The target is the small ribosomal subunit protein bS6 from Halobacteroidaceae: MRKYETMFILNSDLEEEATESLVEKLTGVIADNDGELVDVDEWGTKELAYEINDQKAGYYTVVNFEGTPATVNELKRNYKINDNVMRYIVLRDE

The starting binder is a 122-residue nanobody: QVQLQESGGGLVQAGGSLRLSCTTSGFTGRIIVRSWFRQAPGEEREFVGAIESIDDDTYYADSVKGRFTISRDNAKNTFYLQMNSLKTEDTAVYYCAAARWPPGVIELYNYWGQGTQVTVSS

Folding the sequences together gives this model.
């Protein structure tokens, strides 16, 4: 198990319930794939300093978790297939 | 520790060109975004442009598109702002900055240089 930090940005035009559901889905991928959530910090909607995918705002979530490379690979796969994930980064703490 | 230092500022005539450098130290793989900002007297600091480290994608404010270019040289731990076709409106203190996250908000930039003055005369 290694410590990771991930951030993802969701389309800010999602309804509140859809946003909550997608955050739960994406964070659930970690637990479903031998990972353990340490902290989920929803920063909420932020104006972007520059446009990403022609969007000027996004809903930010930062997650600290422990997992394996398989955990990370499955998380990245789930990010890539979801049209409402504007941007993501996964960083290893150590 | 992460440090940034700008150089290359000065006085230039309108229509001219200038290249700013930001020399960096202590950067890790966690620094994702390198950016330039500027601040004119009595105004808020505004975004000029960014380069992201993974794929070298670049982003620019509308006011500078087609005139300014960001690049970097990893061997020299330096990134650049090439400013062409300068206008008097480009007069400002220019800051280089860096962040570990894709920038959504100016306060999310973790590291800043001290600034370098660019003055464009008519």
């Amino acid at each position: 198990m290694r410590k990771y930090e991930t951030m993802f940005i969701l389309n800010s035009d999602l309804e509140e319930e859809a946003t909550e559901s997608l955050v739960e889905k994406l964070t659930g991928v970690i637990a479903d794939n031998d990972g353990e959530l340490v902290d989920v910090d929803e920063w909420g909607t932020k104006e972007l300093a520059y446009e990403i995918n022609d969007q000027k705002a996004g809903y930010y979530t930062v997650v600290n978790f422990e997992g394996t490379p398989a955990t990370v690979n499955e998380l990245k796969r789930n990010y890539k297939i979801n049209d409402n994930v504007m941007r993501y980064i996964v960083l290893r703490d150590e | 520790q992460v440090q940034l230092q700008e150089s290359g500022g000065g006085l230039v005539q309108a229509g001219g060109s200038l290249r700013l450098s930001c020399t960096t130290s202590g950067f890790t793989g966690r620094i994702i975004v390198r950016s330039w900002f500027r601040q004119a007297p009595g105004e808020e600091r505004e975004f000029v442009g960014a380069i992201e480290s993974i794929d070298d994608d670049t982003y620019y404010a509308d006011s500078v598109k087609g005139r300014f270019t960001i690049s970097r040289d990893n061997a020299k731990n330096t990134f650049y702002l090439q400013m062409n076709s300068l206008k008097t409106e480009d007069t400002a203190v220019y800051y280089c900055a860096a962040a570990r996250w894709p920038p959504g908000v100016i306060e999310l930039y973790n590291y800043w240089g001290q600034g370098t003055q660019v003055t464009v005369s008519s």

The site spans several target strands and a loop from Leu48 to Ile52. At the start, the nanobody's CDR2 and framework gather around target Tyr50, while CDR3 reaches across target Met7, Trp43 and Ile89. Target Lys46 and Arg87 add positive charge.

Numbering is sequential along each chain, and all mutations are in the binder. Every structure and effect on binding here is computed rather than measured. Each design is built on, and compared with, the best so far, called the reference.

Do Pro102Arg, Gly104Lys, Leu108Ile and Tyr109Lys make the binder less sticky?

Prediction: Yes, far less sticky. In the reference, binder Pro102 rests on target Arg87 and Ile89, binder Gly104 hydrogen-bonds to the backbone of target Ala49, and binder Leu108 meets target Trp43. The variant cannot be placed reliably, but three new positive charges plausibly suit the neighbourhood of target Lys46 and Arg87 poorly.

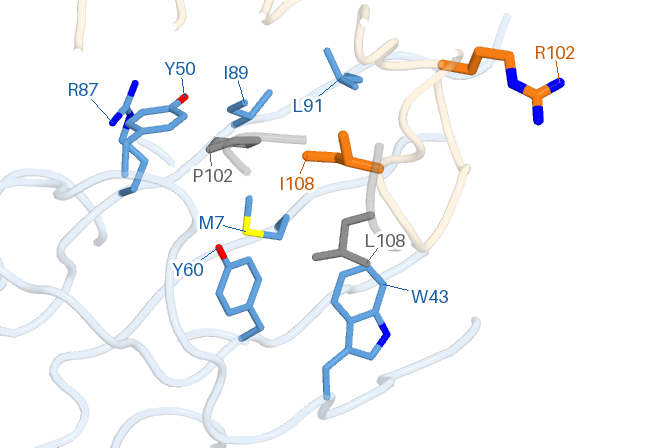
Pro102Arg and Leu108Ile laid onto the earlier pose, with old side chains gray, new ones orange, and target residues, including Trp43 and Arg87, blue. Only one of the repeated predictions is pictured each time, with dashes for its possible hydrogen bonds; the text follows the consensus of the predictions, so the two can differ.

Tighter or looser binding after Arg30Ser, Glu52Asp, Pro103Gly and Val105Ala?

Prediction: Tighter, and this becomes the reference. Binder position 30 gives up its salt bridge to target Asp93, while binder Asp52 keeps the bonds to target Tyr50 and Arg87. The smaller CDR3 residues may let the loop settle closer: the binder's backbone gains hydrogen bonds from Ala105 to target Tyr60 and from Ile106 to the backbone of target Glu47. Binder Asp55 and Tyr59 also engage target Arg87.

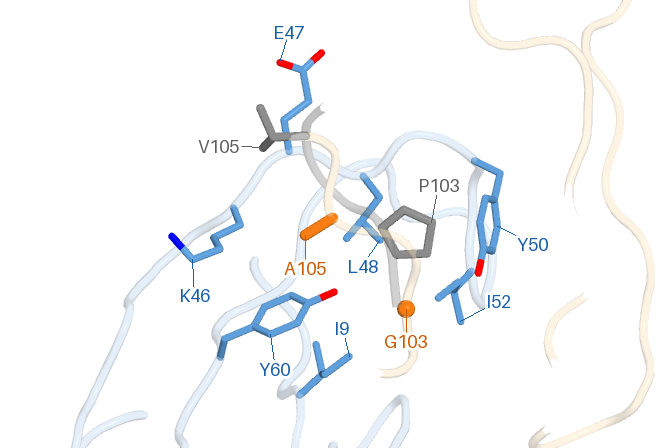
Pro103Gly and Val105Ala near target Lys46, Tyr50 and Tyr60, with the old binder laid onto the new pose.

Would you expect Ala105Val to loosen the binder's hold?

Prediction: Yes, it loosens. Valine still touches target Lys46 and Tyr60, but the hydrogen bond to the latter disappears, as does binder Ile106's backbone bond to target Glu47. This reversal isolates alanine's value, suggesting that a branched side chain props the two backbones apart.

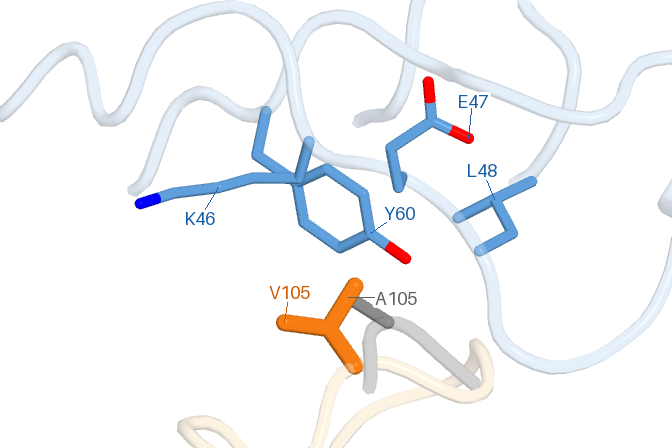
Ala105Val beside target Lys46, Glu47 and Tyr60.

Is the combination of Ile54Leu, Trp101Tyr, Ile106Val and Tyr109Phe an upgrade?

Prediction: No, more of a sidegrade, so the reference stays. Binder position 54 shifts from target Arg87 to Ile89. Binder Tyr101 gains a hydrogen bond to target Glu5 but leaves target Leu91, and binder Val106 and Phe109 make no lasting contact. These conservative changes may offset one another.

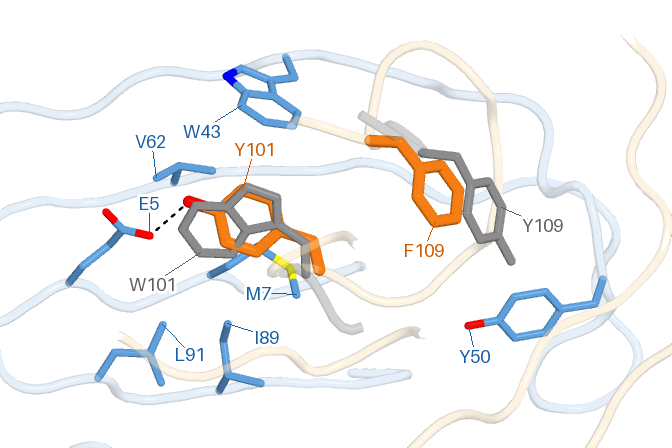
Trp101Tyr and Tyr109Phe with target Glu5, Met7, Trp43 and Tyr50.

Where does a design with Ala50Leu, Gly103Arg, Gly104Ile and Ile106Thr stand?

Prediction: Far behind the reference, with no dependable bound structure. Binder Ala50, Gly103 and Gly104 all lie against or near target Tyr50 in the reference, so enlarging them together probably crowds that ring. Threonine also makes binder position 106 more polar where it meets target Leu48 and Ala49.

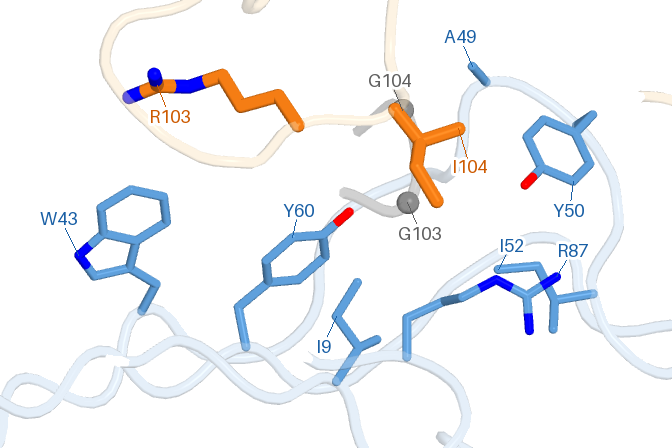
Gly104Ile and Gly103Arg near target Ala49, Tyr50 and Arg87.

What is the effect of Gly103Leu on binding?

Prediction: Unfavourable, as binding suffers. Leucine, like glycine, only grazes target Tyr50, Ile52 and Tyr60. Meanwhile, hydrogen bonds vanish between binder Asp52 and target Tyr50, and between binder Ala105 and target Tyr60. The added bulk seems to disturb its neighbours without finding useful packing.

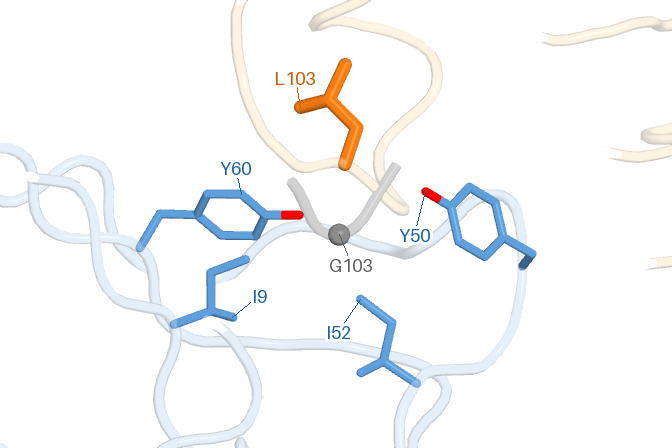
Gly103Leu among target Ile9, Tyr50, Ile52 and Tyr60.

With Trp101Met, Pro102Ile, Gly103Tyr and Tyr109Leu, does the binder become less sticky?

Prediction: Yes, much less sticky. In the reference, the rings of binder Trp101 and Pro102 cover target Met7 and Ile89. No trustworthy complex emerges for the variant, but losing both rings while enlarging the adjacent glycine could undo the loop's shape.

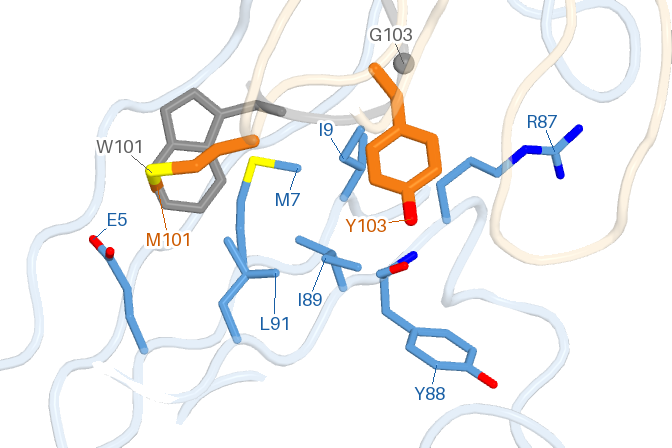
Trp101Met and Gly103Tyr near target Met7, Ile9 and Ile89.

Tighter or looser after Val33Phe, Ala50Val, Trp101Lys and Glu107Tyr?

Prediction: Far looser, and the binder's placement is uncertain. Binder Val33 and Ala50 already touch target Tyr50, so larger residues may not fit. Lysine brings charge to the largely hydrophobic patch under binder Trp101, and replacing binder Glu107 removes a salt bridge to target Lys46. Any of these could contribute.

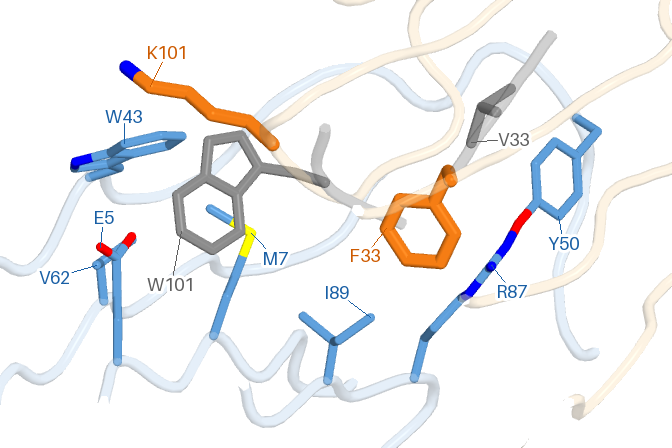
Trp101Lys and Val33Phe with target Met7, Trp43 and Tyr50.

Would you expect Ser30Glu, Asp52Glu, Gly103Leu and Gly104Val to loosen the hold?

Prediction: Yes, it loosens. Binder Glu30 finds no partner, and binder Glu52 keeps the aspartate's bonds. This time binder Leu103 nestles among target residues including Ile9, Tyr50 and Ile52. However, binder Asp55 loses its salt bridge to target Arg87, and binder Ile106 its backbone bond to target Glu47. The new packing apparently cannot repay those losses.

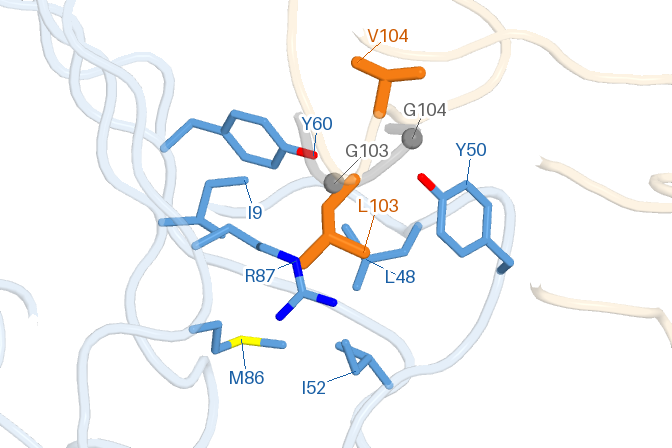
Gly103Leu and Gly104Val among target Ile9, Tyr50, Ile52 and Arg87.

Do Ser30Ile, Pro102Asn, Leu108Gly and Tyr109Pro amount to an upgrade?

Prediction: No, a large downgrade, without a credible bound arrangement. Glycine removes the side chain that binder Leu108 lays against target Trp43, Lys46 and Tyr60. Asparagine puts a polar group where binder Pro102 meets target Met7 and Ile89. Removing one proline and adding another may also reshape CDR3.

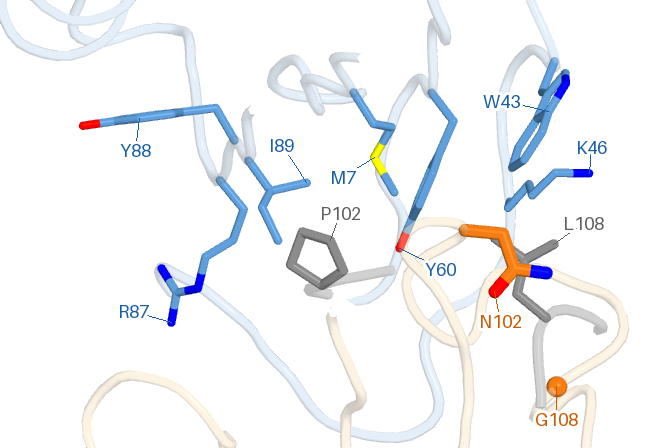
Pro102Asn and Leu108Gly laid onto the earlier pose, near target Met7, Trp43 and Tyr60.

Where does the Ala105Thr variant stand?

Prediction: Behind the reference. Threonine touches target Glu47 instead of Lys46 and Tyr60. The loop's hydrogen bonds slip by one residue, with binder Gly103 now bonding to target Ala49 and binder Gly104 to target Tyr60, while binder Ile106 loses its backbone pairing. As with valine, a branched side chain seems too bulky here.

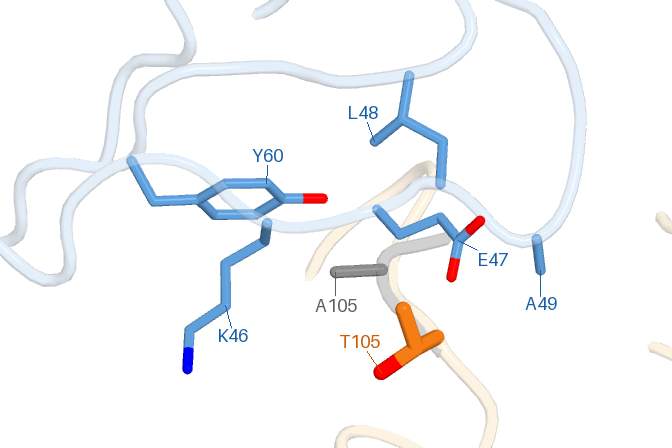
Ala105Thr beside target Lys46, Glu47, Ala49 and Tyr60.

How do Ser30Thr, Val33Thr, Ile54Leu and Asp55Glu affect binding?

Prediction: The effect is about neutral, and none is kept. Binder Thr30 brushes target Leu91, binder Thr33 still meets target Tyr50, and binder Leu54 moves to target Ile89. Binder position 55 loses its salt bridge to target Arg87, but binder Asp57 forms one, which may compensate.

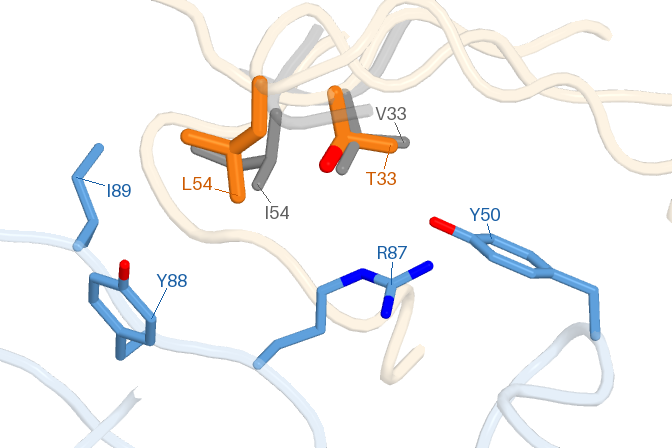
Ile54Leu and Val33Thr with target Tyr50, Arg87 and Ile89.

Does Glu107Asp make the binder less sticky?

Prediction: No, it becomes stickier, and the mutation is carried forward. Both acids lie against target Lys46 and form a salt bridge with it, so the contacts do not explain the gain. The shorter side chain may simply sacrifice less freedom on binding.

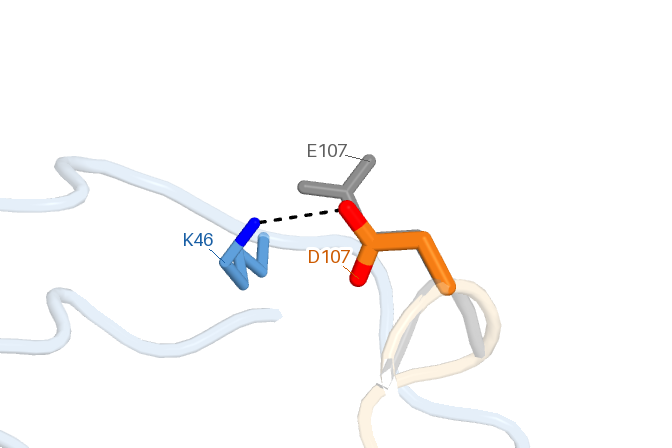
Glu107Asp beside target Lys46.

Tighter or looser binding after Trp101Tyr alone?

Prediction: Looser. Tyrosine keeps the packing against target Glu5, Met7, Trp43 and Ile89, and adds a hydrogen bond to that glutamate. Further along the loop, though, backbone bonds change partners and binder Ala105 loses hold of target Tyr60. That rearrangement may outweigh the new bond.

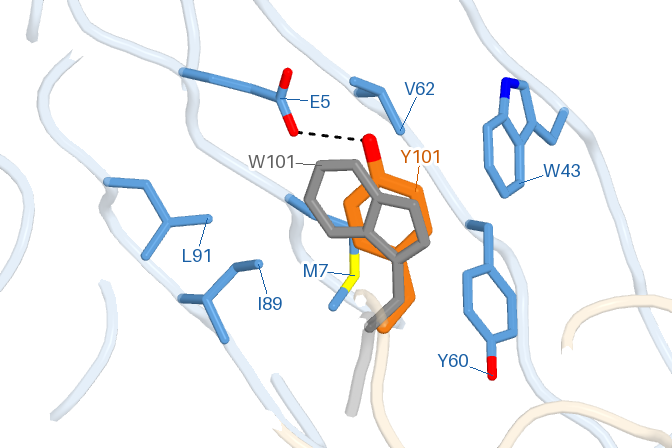
Trp101Tyr among target Glu5, Met7, Trp43 and Tyr60.

Would you expect Ile106Val to loosen the hold?

Prediction: No, the hold is essentially unchanged, and isoleucine stays. Valine preserves both the backbone bond to target Glu47 and the packing along target Glu47, Leu48 and Ala49. Isoleucine's extra carbon appears to add little.

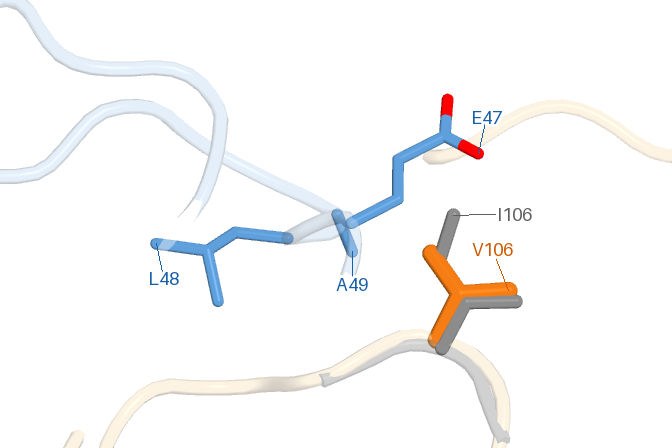
Ile106Val alongside target Glu47, Leu48 and Ala49.

Is Ile32Leu an upgrade?

Prediction: No, a large downgrade. Either side chain touches target Ile89, but CDR3 shifts. Binder Trp101 reaches target Val62, while binder Pro102 leaves target Arg87, binder Gly104 loses its hydrogen bond to target Tyr50, and binder Ile106 stops packing against target Glu47. Leucine's different branching may jostle the loop, though these changes hardly explain so large a drop.

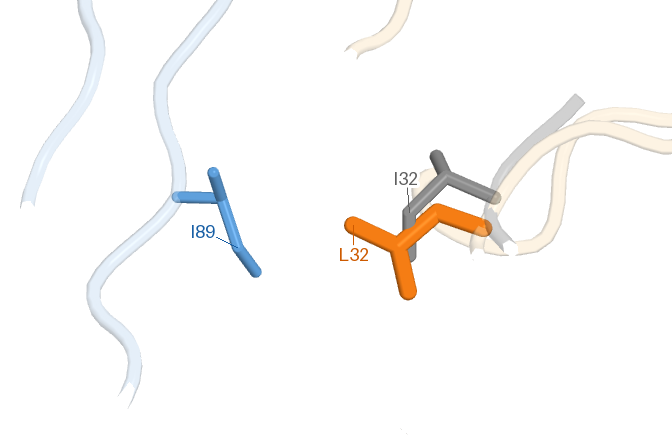
Ile32Leu beside target Ile89.

Where does a design with Ile54Leu, Ala99Ser, Arg100Gln and Trp101Tyr stand?

Prediction: Ahead of the reference, which it replaces. Binder Tyr101 covers just target Met7 and Trp43, and binder Pro102 gains target Ile9. Target Ile89 stays in contact with binder position 54 and is brushed by binder Gln100, but parts from binder Ile32. Binder Ser99 has no stable contact. Removing a positive charge may help, but no mutation can be credited separately, and tyrosine alone was predicted to hurt.

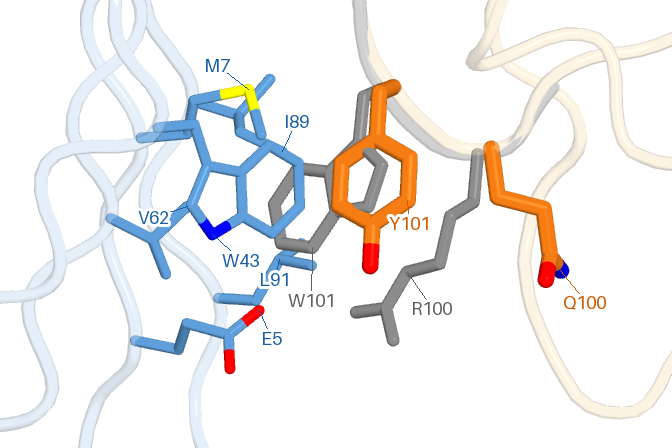
Trp101Tyr and Arg100Gln near target Met7, Trp43 and Ile89.

What is the effect of Asp52Thr, Gly103Asn, Gly104Glu and Ile106Leu?

Prediction: Strongly unfavourable. Binder Glu104 gains a salt bridge to target Arg87 and a hydrogen bond to target Tyr50, but binder position 52 loses its own bridge, and binder Asn103 only skims the surface. Backbone bonds also disappear from binder position 106 to target Glu47 and from binder Pro102 to target Tyr60. The new contacts seem a poor trade for that network.

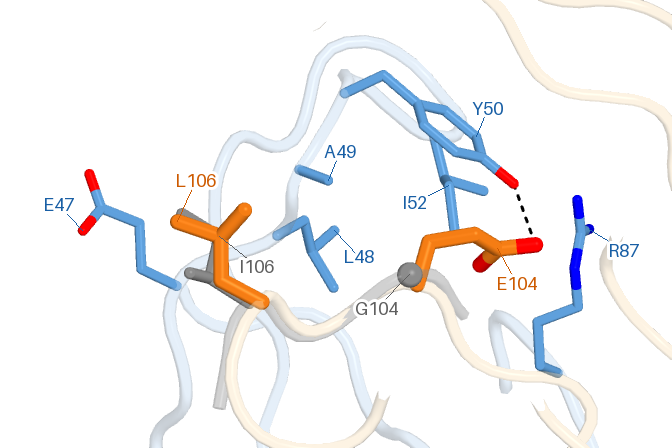
Gly104Glu and Ile106Leu with target Glu47, Ala49, Tyr50 and Arg87.

On the current reference, does Ile32Leu make the binder less sticky?

Prediction: No, it becomes stickier, and leucine is kept. It reaches target Ile89, which isoleucine no longer touches. Binder Asp52 regains its hydrogen bond to target Tyr50, and binder Leu54 meets target Arg87 as binder Pro102 leaves it. The same mutation fared badly before the changes at binder positions 54 and 99 to 101, which perhaps make room for it.

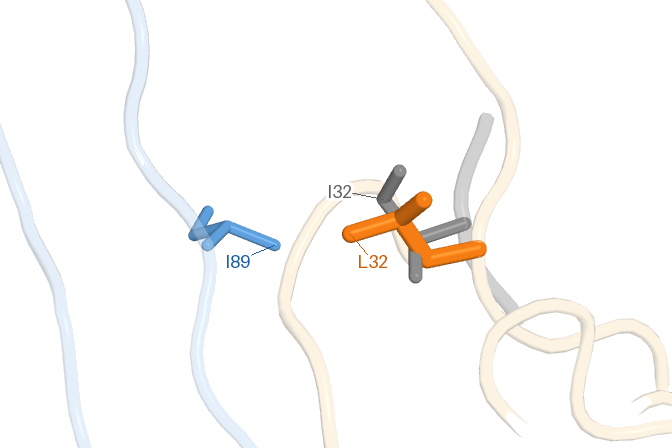
Ile32Leu next to target Ile89.

This last design is the best overall, with predicted binding far better than the start. It carries Arg30Ser, Ile32Leu, Glu52Asp, Ile54Leu, Ala99Ser, Arg100Gln, Trp101Tyr, Pro103Gly, Val105Ala and Glu107Asp.

Its sequence is: QVQLQESGGGLVQAGGSLRLSCTTSGFTGSILVRSWFRQAPGEEREFVGAIDSLDDDTYYADSVKGRFTISRDNAKNTFYLQMNSLKTEDTAVYYCAASQYPGGAIDLYNYWGQGTQVTVSS

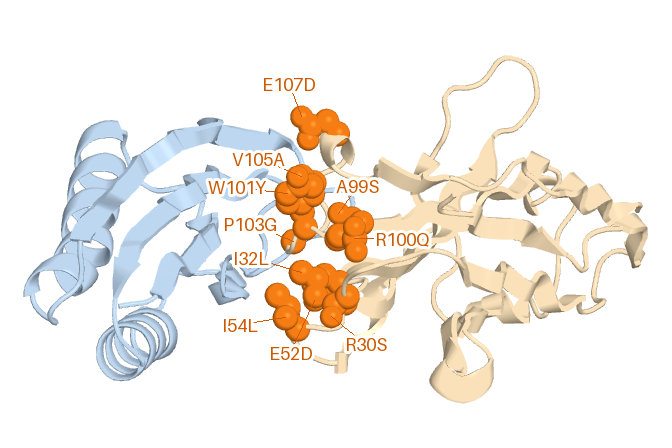
The whole final complex, with the target pale blue, the binder pale orange, and side chains that differ from the start as orange spheres.

What does this target want? The predictions favor a CDR3 whose backbone lies close against it, with hydrogen bonds from binder Gly104 and Ile106 to target Ala49 and Glu47, and from binder Pro102 and Ala105 to target Tyr60. Glycine at binder positions 103 and 104 and alanine at 105 suit that approach, while 106 accepts isoleucine or valine.

Around this, they favor hydrophobic cover: an aromatic ring at binder position 101 over target Met7 and Trp43, proline at 102, leucine at 108 against target Trp43, and, in the final setting, leucines at 32 and 54 against target Ile89. Target Tyr50 is held by the binder's compact Val33 and Ala50 and aromatic Phe47 and Tyr59. Aspartates answer the positive charges, at binder positions 52 and 55 for target Arg87 and at 107 for target Lys46.

The predictions disfavor added bulk at binder positions 103 to 105, as well as combinations that put new positive charges in CDR3 or replace binder Pro102 or Leu108. They also warn against judging a mutation in only one setting, since Ile32Leu changes from harmful to helpful once other binder residues change.